A nanobody against a DUF559 protein, change by change

Our starting design was a nanobody (VHH) modelled against a DUF559 domain-containing protein from Asticcacaulis, of which the sequence here may be a single domain. The nanobody sat with its CDR3 loop along a strand of the target and its CDR2 loop against a helix. Every structure and outcome I describe is a computed view of that interface, and none was measured in a lab.

The target sequence: MRPQIKLPLARKLRREMTPPEVMIWSRLKGAPNSELRFRRQHPVGPYVLDFYCAKARLAIEIDGQIHGLAVVAHKDEQRDTWLRSQGIDVIRINAADVMADADAVAGIIWDSASARLQR

The starting nanobody: QVQLQESGGGLVQAGGSLRLSCTYSGQTFGINILGWFRQAPGKERETVATILVDGGRTQYADAVKGRFTISRDNAKDTVYLEMNSLKPEDTAVYYCASGRTISFSGDYDNWGQGTQVTVSS

I number residues sequentially along each chain, without an antibody numbering scheme. In the binder's CDR2, Leu52 rested on target Ile108, Asp54 formed a salt bridge with target Arg116, and Arg57 formed one with target Asp111. In CDR3, Thr101, Ile102 and Ser103 followed the target strand from Ile91 to Asn94, Phe104 made a backbone hydrogen bond to target Asp97, and Asp107 lay against target His67. Each mutant was compared with the baseline, meaning the best design up to that point.

Honestly, the Arg57Tyr mutant looked like a big step backward in the prediction. The CDR2 arginine had lain across target Gly107 and Ile108, hydrogen bonded to the Gly107 backbone and paired with Asp111. Tyrosine kept only the contact with Ile108, so its neutral ring was probably a poor substitute for a long side chain with a positive tip.

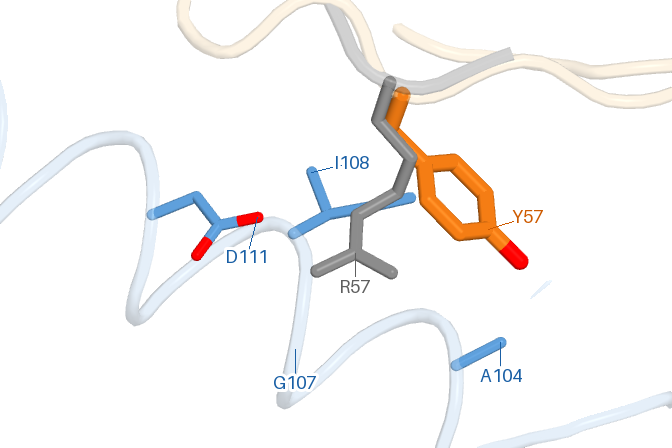
Arg57Tyr near target Gly107, Ile108 and Asp111, with the old side chain in gray, the new one in orange and target residues in blue. Dashes in these pictures mark polar contacts in a single prediction; only those that persist from model to model count as bonds in the text.

Thr101Ser came next, and the binder was now predicted to bind the target much less readily. This CDR3 threonine had fitted against target Arg92, Ile93 and Asn94. Serine found a hydrogen bond to target Asp63, but along the strand it held only Arg92. The new bond apparently could not make up for the missing methyl group.

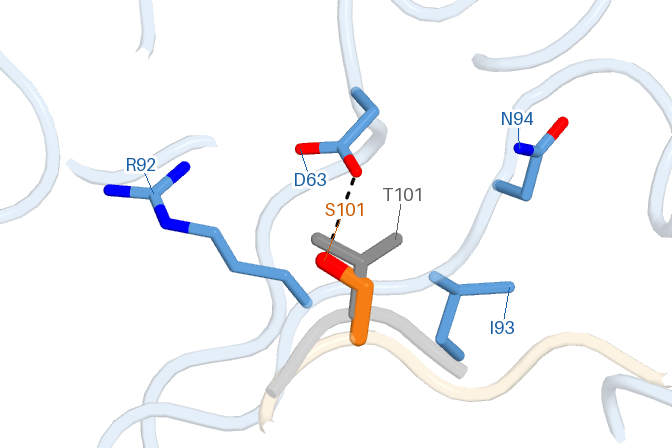
Thr101Ser with target Asp63, Arg92, Ile93 and Asn94.

With Asn32Phe, the modelled binder appeared to bind the target about as tightly as before. The CDR1 asparagine had only grazed target Val90 and Ile91, whereas phenylalanine settled against them. Elsewhere, binder Asp54 gained a hydrogen bond to target Ser112, and binder Ile102 lost touch with target Ile108. Gains and losses may have cancelled, and the change was not kept.

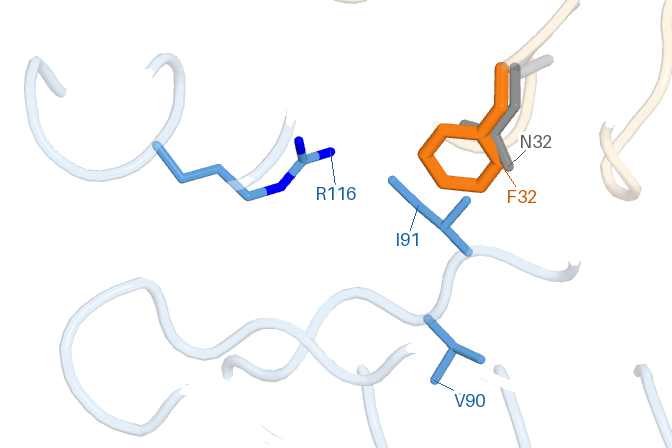
Asn32Phe with target Val90, Ile91 and Arg116.

The Thr101Asn mutant looked like a step backward in predicted binding. Like serine, asparagine stayed against target Arg92 and gave up Ile93 and Asn94, although the penalty was smaller. Being polar and roughly the same size did not seem enough, which pointed to threonine's compact, branched shape.

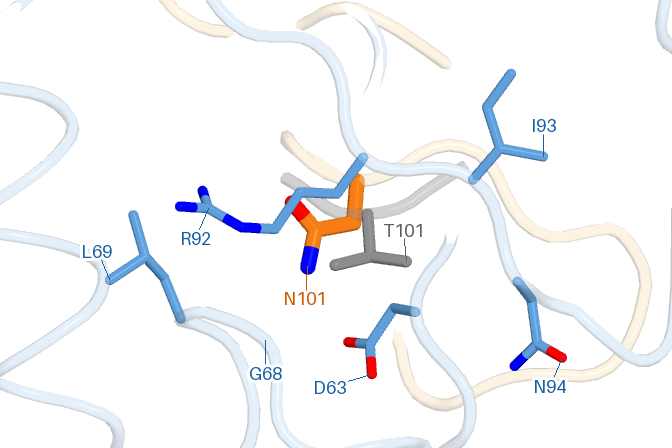
Thr101Asn among target residues including Asp63, Arg92, Ile93 and Asn94.

Then came Arg57Phe, and the binder was expected to bind much less readily. This mutant could not be placed on the target with confidence, so I can't say what the ring touched. Chemically, phenylalanine can supply neither the salt bridge to target Asp111 nor the side-chain hydrogen bond to Gly107, which was a likely reason for the drop.

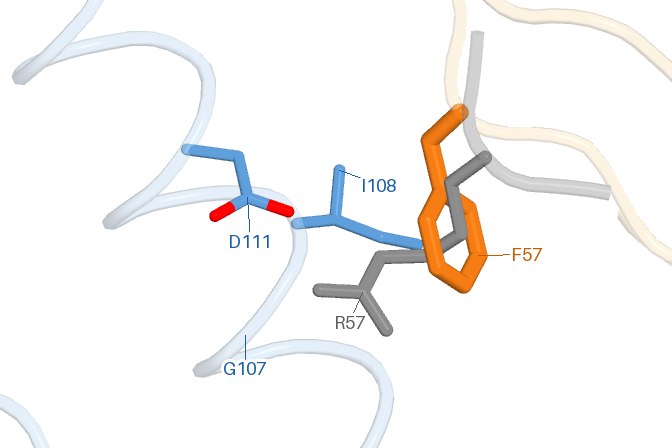
Arg57Phe with target Gly107, Ile108 and Asp111.

With Ser103Pro, the binder appeared in the prediction to bind far less tightly. The CDR3 serine had leaned on target Asn94, and the mutant's position was too uncertain to read contacts from. Proline restricts the backbone and removes its amide hydrogen, so it may have disturbed the pairing of neighbouring Ile102 with the target strand.

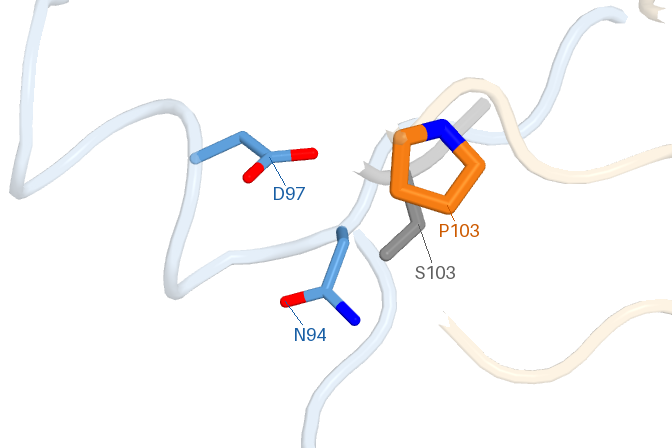
Ser103Pro with target Asn94 and Asp97.

Honestly, the Asn32Ile mutant looked like a step backward as modelled. Asparagine had brushed target Val90 and Ile91, and isoleucine only brushed Ile91. Such faint contacts hardly explained the loss, but neither hydrophobic residue tried at this CDR1 position had helped.

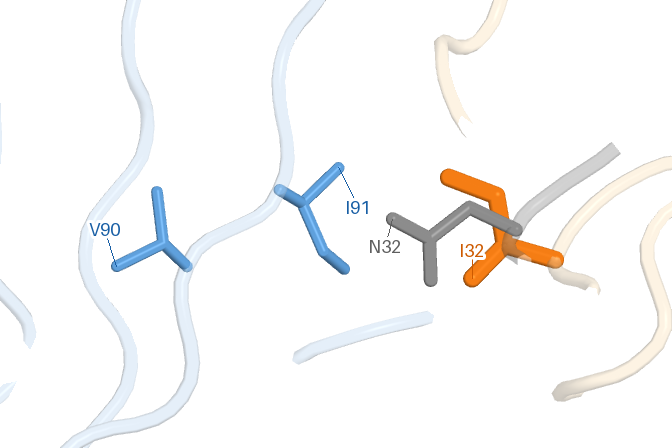
Asn32Ile with target Val90 and Ile91.

Given Phe104Trp, the binder was predicted to bind the target much as before. This CDR3 residue held target Asp97 through its backbone, and tryptophan did the same, which may be why ring size mattered little. Binder Ser103 also picked up a hydrogen bond to target Asn94, with no evident benefit. Phenylalanine stayed.

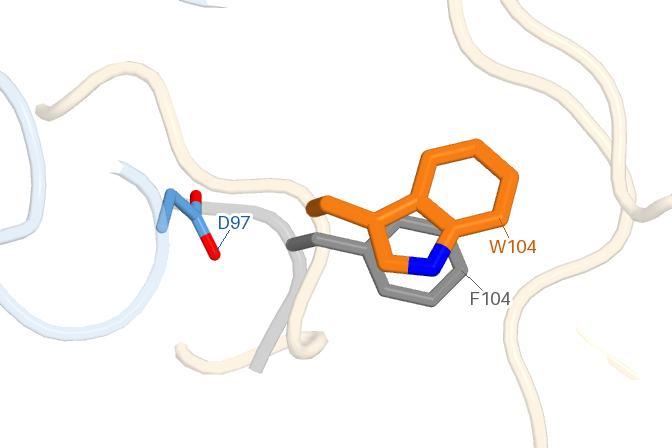
Phe104Trp with target Asp97.

With Arg57Asp, the computed binding appeared far weaker. No reliable arrangement of the complex emerged, so the explanation has to come from chemistry. A long, positive partner for target Asp111 had become a short, negative side chain, which would remove the salt bridge and might add repulsion. The starting design was still the baseline.

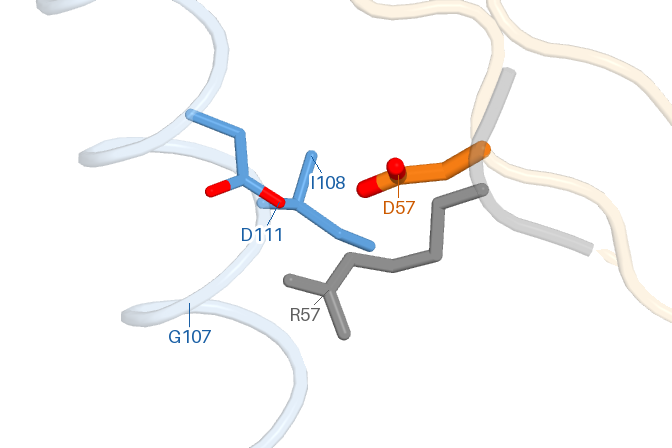
Arg57Asp with target Gly107, Ile108 and Asp111.

The Arg100Gln mutant looked like an improvement in the prediction. This CDR3 arginine had made only glancing contact with target Ala73, Glu77 and Arg92, and glutamine merely skimmed Arg92. Removing a positive charge near that target arginine may have helped, though the contacts themselves showed no clear cause. Gln100 was carried forward in the new baseline.

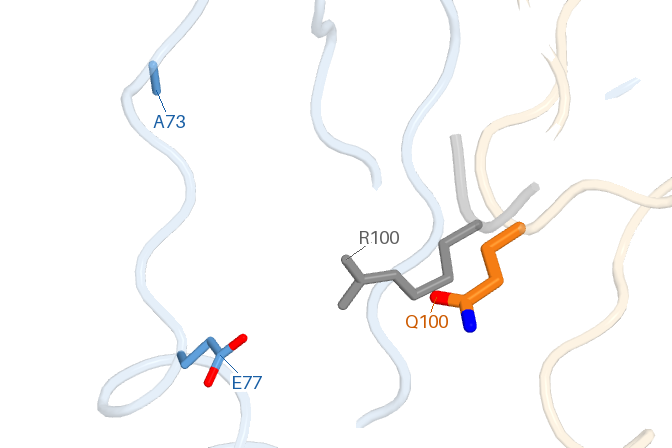
Arg100Gln with target Ala73 and Glu77.

Asp54Leu followed, and the binder was now predicted to bind less readily. In the new baseline, this CDR2 aspartate sat against target Ser112 and Ala115 and formed salt bridges with Arg116 and Arg119. Leucine preserved the packing but lost the charge pairing, which suggested that the acid was useful beside this positive stretch of the target.

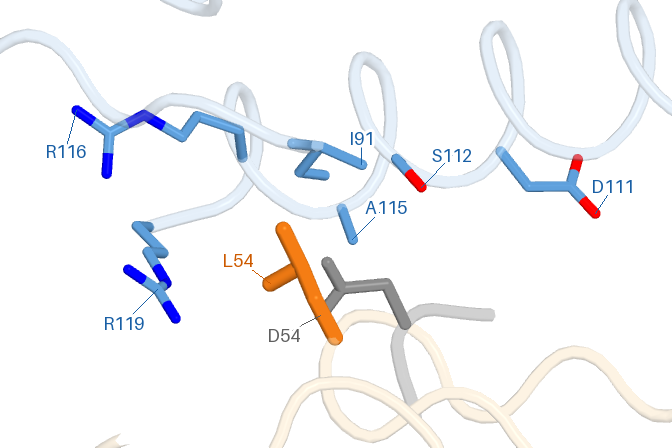
Asp54Leu among target residues including Ser112, Ala115, Arg116 and Arg119.

With Asp54Ser, the modelled binder appeared to bind much less tightly. Serine lost the salt bridges and most of the packing too, leaving a faint touch on target Ala115. Set beside the milder loss with leucine, this suggested that aspartate contributed both by its charge and by filling space against the helix.

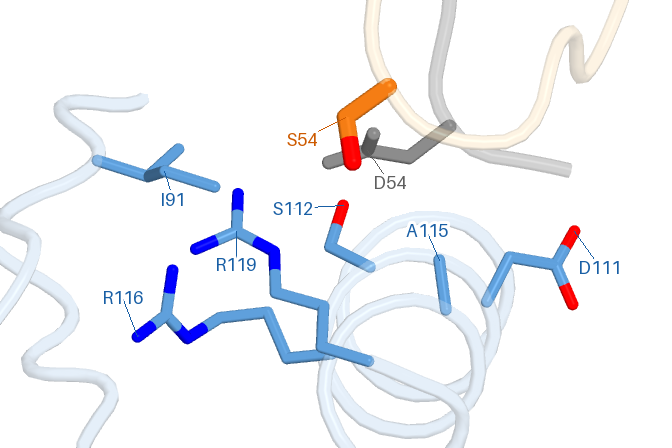
Asp54Ser among target residues including Ser112, Ala115, Arg116 and Arg119.

Honestly, the Ile102Val mutant looked like a step backward in predicted binding. The backbone of this CDR3 residue still hydrogen bonded to the backbone of target Arg92 and Asn94. Its side chain, however, had reached both Ile91 and Ile108 on the target, and valine reached only Ile108. Being a carbon shorter, it probably left that hydrophobic space underfilled.

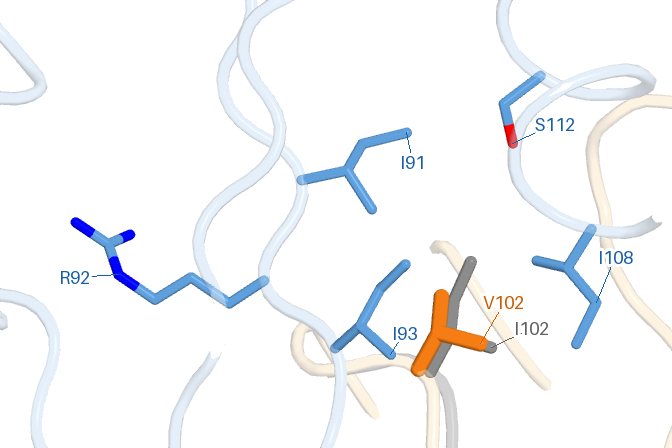
Ile102Val with target Ile91, Arg92, Ile93, Ile108 and Ser112.

Carrying Arg57Ile, the binder was expected to bind far less readily. Isoleucine touched target Asp111 without being able to pair with its charge, and the contacts with Gly107 and Ile108 disappeared. Binder Asp54 also came away from target Ser112, and binder Ile102 from target Ile108. Aromatic, acidic and aliphatic replacements had now all fared badly, consistent with a need for arginine's reach and charge.

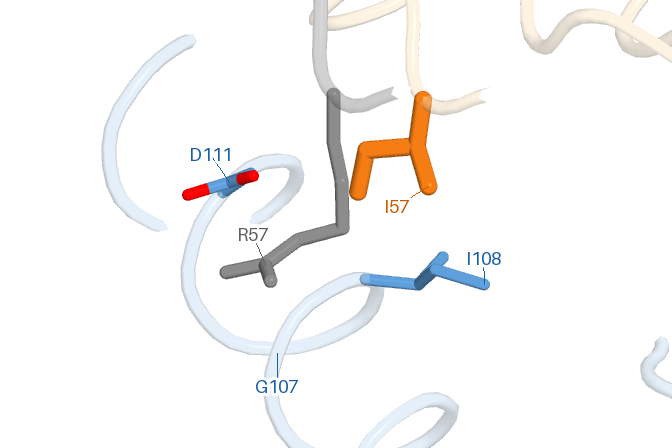
Arg57Ile with target Gly107, Ile108 and Asp111.

With Phe104Tyr, the binder appeared in the prediction to bind about as tightly as the baseline. The backbone hydrogen bond to target Asp97 persisted, and the added hydroxyl found no partner on the target. As with tryptophan, one aromatic ring seemed as good as another, and the baseline did not change.

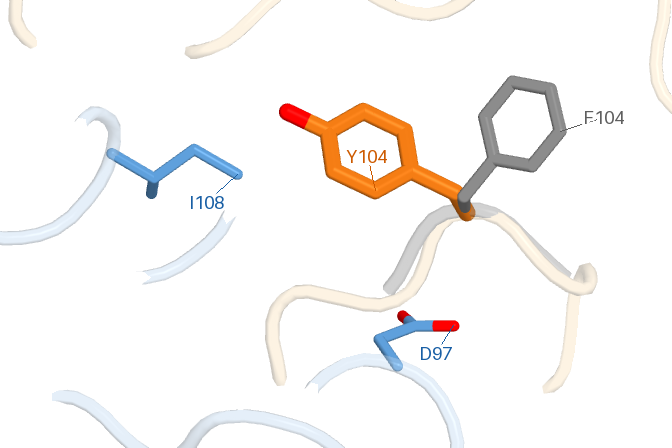
Phe104Tyr with target Asp97 and Ile108.

The Ser103Met mutant looked like an improvement as modelled. In the baseline, serine lay against target Asn94 and hydrogen bonded to Asp97, while methionine kept only the Asn94 contact. Binder Asp54 gained a hydrogen bond to target Ser112, and binder Ile102 slipped off target Ile108. Those same shifts had accompanied Asn32Phe without benefit, so they were a weak explanation. Perhaps the longer, flexible side chain fitted better over Asn94. Met103 joined Gln100 in the baseline.

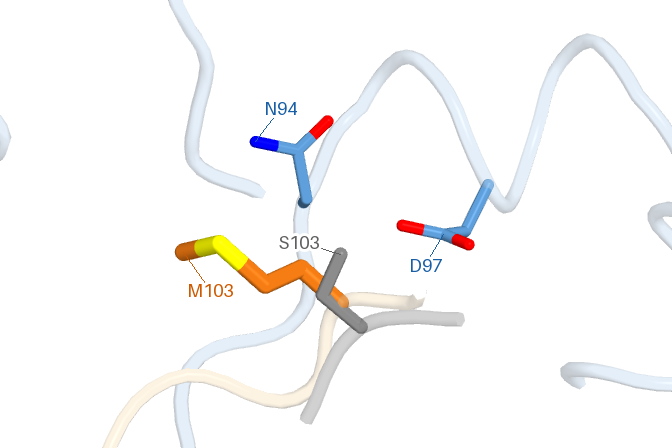
Ser103Met with target Asn94 and Asp97.

Next was Ile102Leu, and the binder was now predicted to bind much less readily. Both residues lay against target Ile91 and Ile93, and both paired with the backbone of Arg92 and Asn94, so the contacts did not account for the loss. Leucine branches farther from the backbone, and strand-like segments tend to favor the closer branching of isoleucine and valine. That would fit valine's smaller penalty, although valine was tried on an earlier baseline.

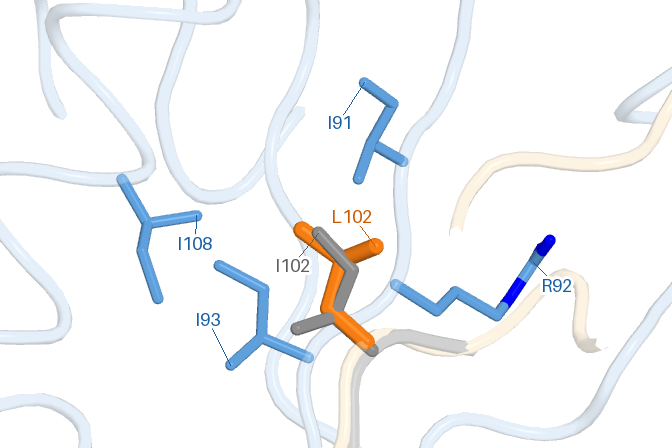
Ile102Leu with target Ile91, Arg92, Ile93 and Ile108.

With Thr101Ala, the modelled binder appeared to bind far less tightly. Alanine retained target Arg92 but let go of Ile93 and Asn94, and binder Asp54 lost its hydrogen bond to target Ser112. Serine and asparagine had shed the same strand contacts, which strengthened the inference that threonine's particular shape suited this spot.

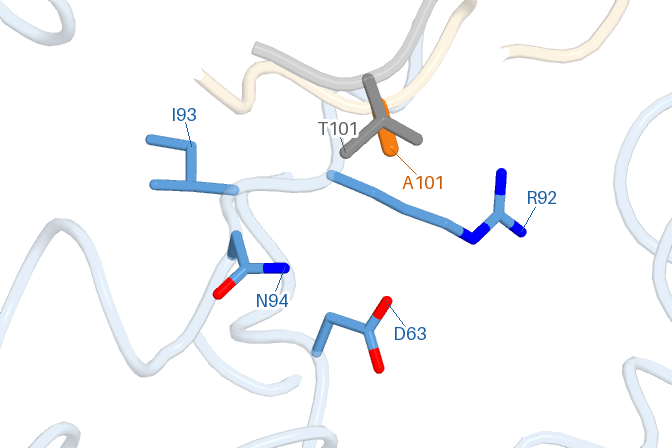
Thr101Ala with target Asp63, Arg92, Ile93 and Asn94.

Honestly, the Leu52Ile mutant looked like an improvement in predicted binding. Either side chain at this CDR2 position rested on target Ile108, but now binder Ile102 regained its own contact there. Meanwhile, binder Arg57 lost a hydrogen bond to the backbone of target Gly107, and binder Thr101 drew away from target Asn94. A snugger hydrophobic cluster around Ile108 may have outweighed those losses. The change was kept.

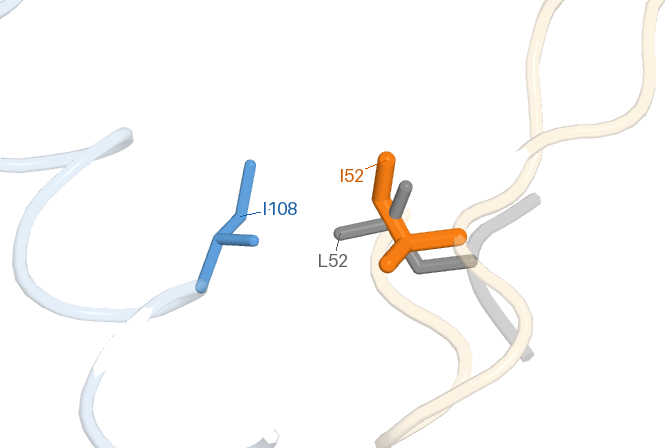
Leu52Ile with target Ile108.

That gave the best design overall, which carried Leu52Ile, Arg100Gln and Ser103Met. It was predicted to bind far better than the starting nanobody, and its interface was modelled with confidence.

The final nanobody: QVQLQESGGGLVQAGGSLRLSCTYSGQTFGINILGWFRQAPGKERETVATIIVDGGRTQYADAVKGRFTISRDNAKDTVYLEMNSLKPEDTAVYYCASGQTIMFSGDYDNWGQGTQVTVSS

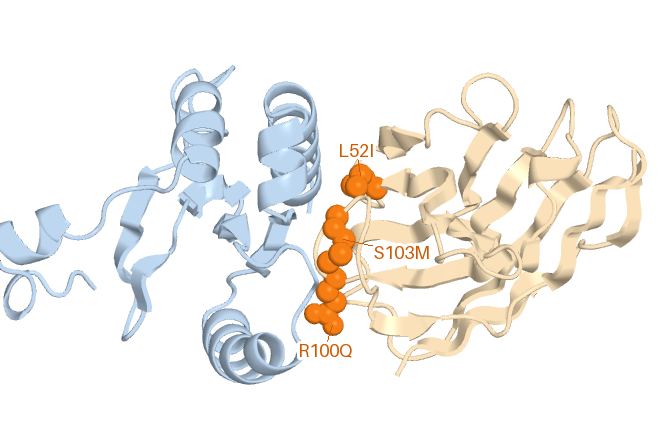
The whole final complex, with the target in pale blue, the binder in pale orange and the side chains that differ from the start as orange spheres.

So what did this target want from a binder? Along its strand, the predictions favored a CDR3 with threonine at 101, against target Arg92 and Ile93, and isoleucine at 102. That isoleucine paired its backbone with the strand and set its side chain among target Ile91, Ile93 and Ile108. Even close relatives fared worse at these two binder positions. Methionine was preferred at 103, over target Asn94, while 104 made its contact through the backbone and accepted each aromatic residue tried.

Along the helix, the predictions favored complementary charges from CDR2, with Arg57 facing target Asp111 and Asp54 facing target Arg116, together with isoleucine at 52 against target Ile108. At the edge of the interface, they preferred neutral glutamine to arginine at binder position 100. They argued against removing either of those CDR2 charges, shrinking or reshaping binder residues 101 and 102, putting proline at 103, or expecting a gain from a hydrophobic side chain at 32.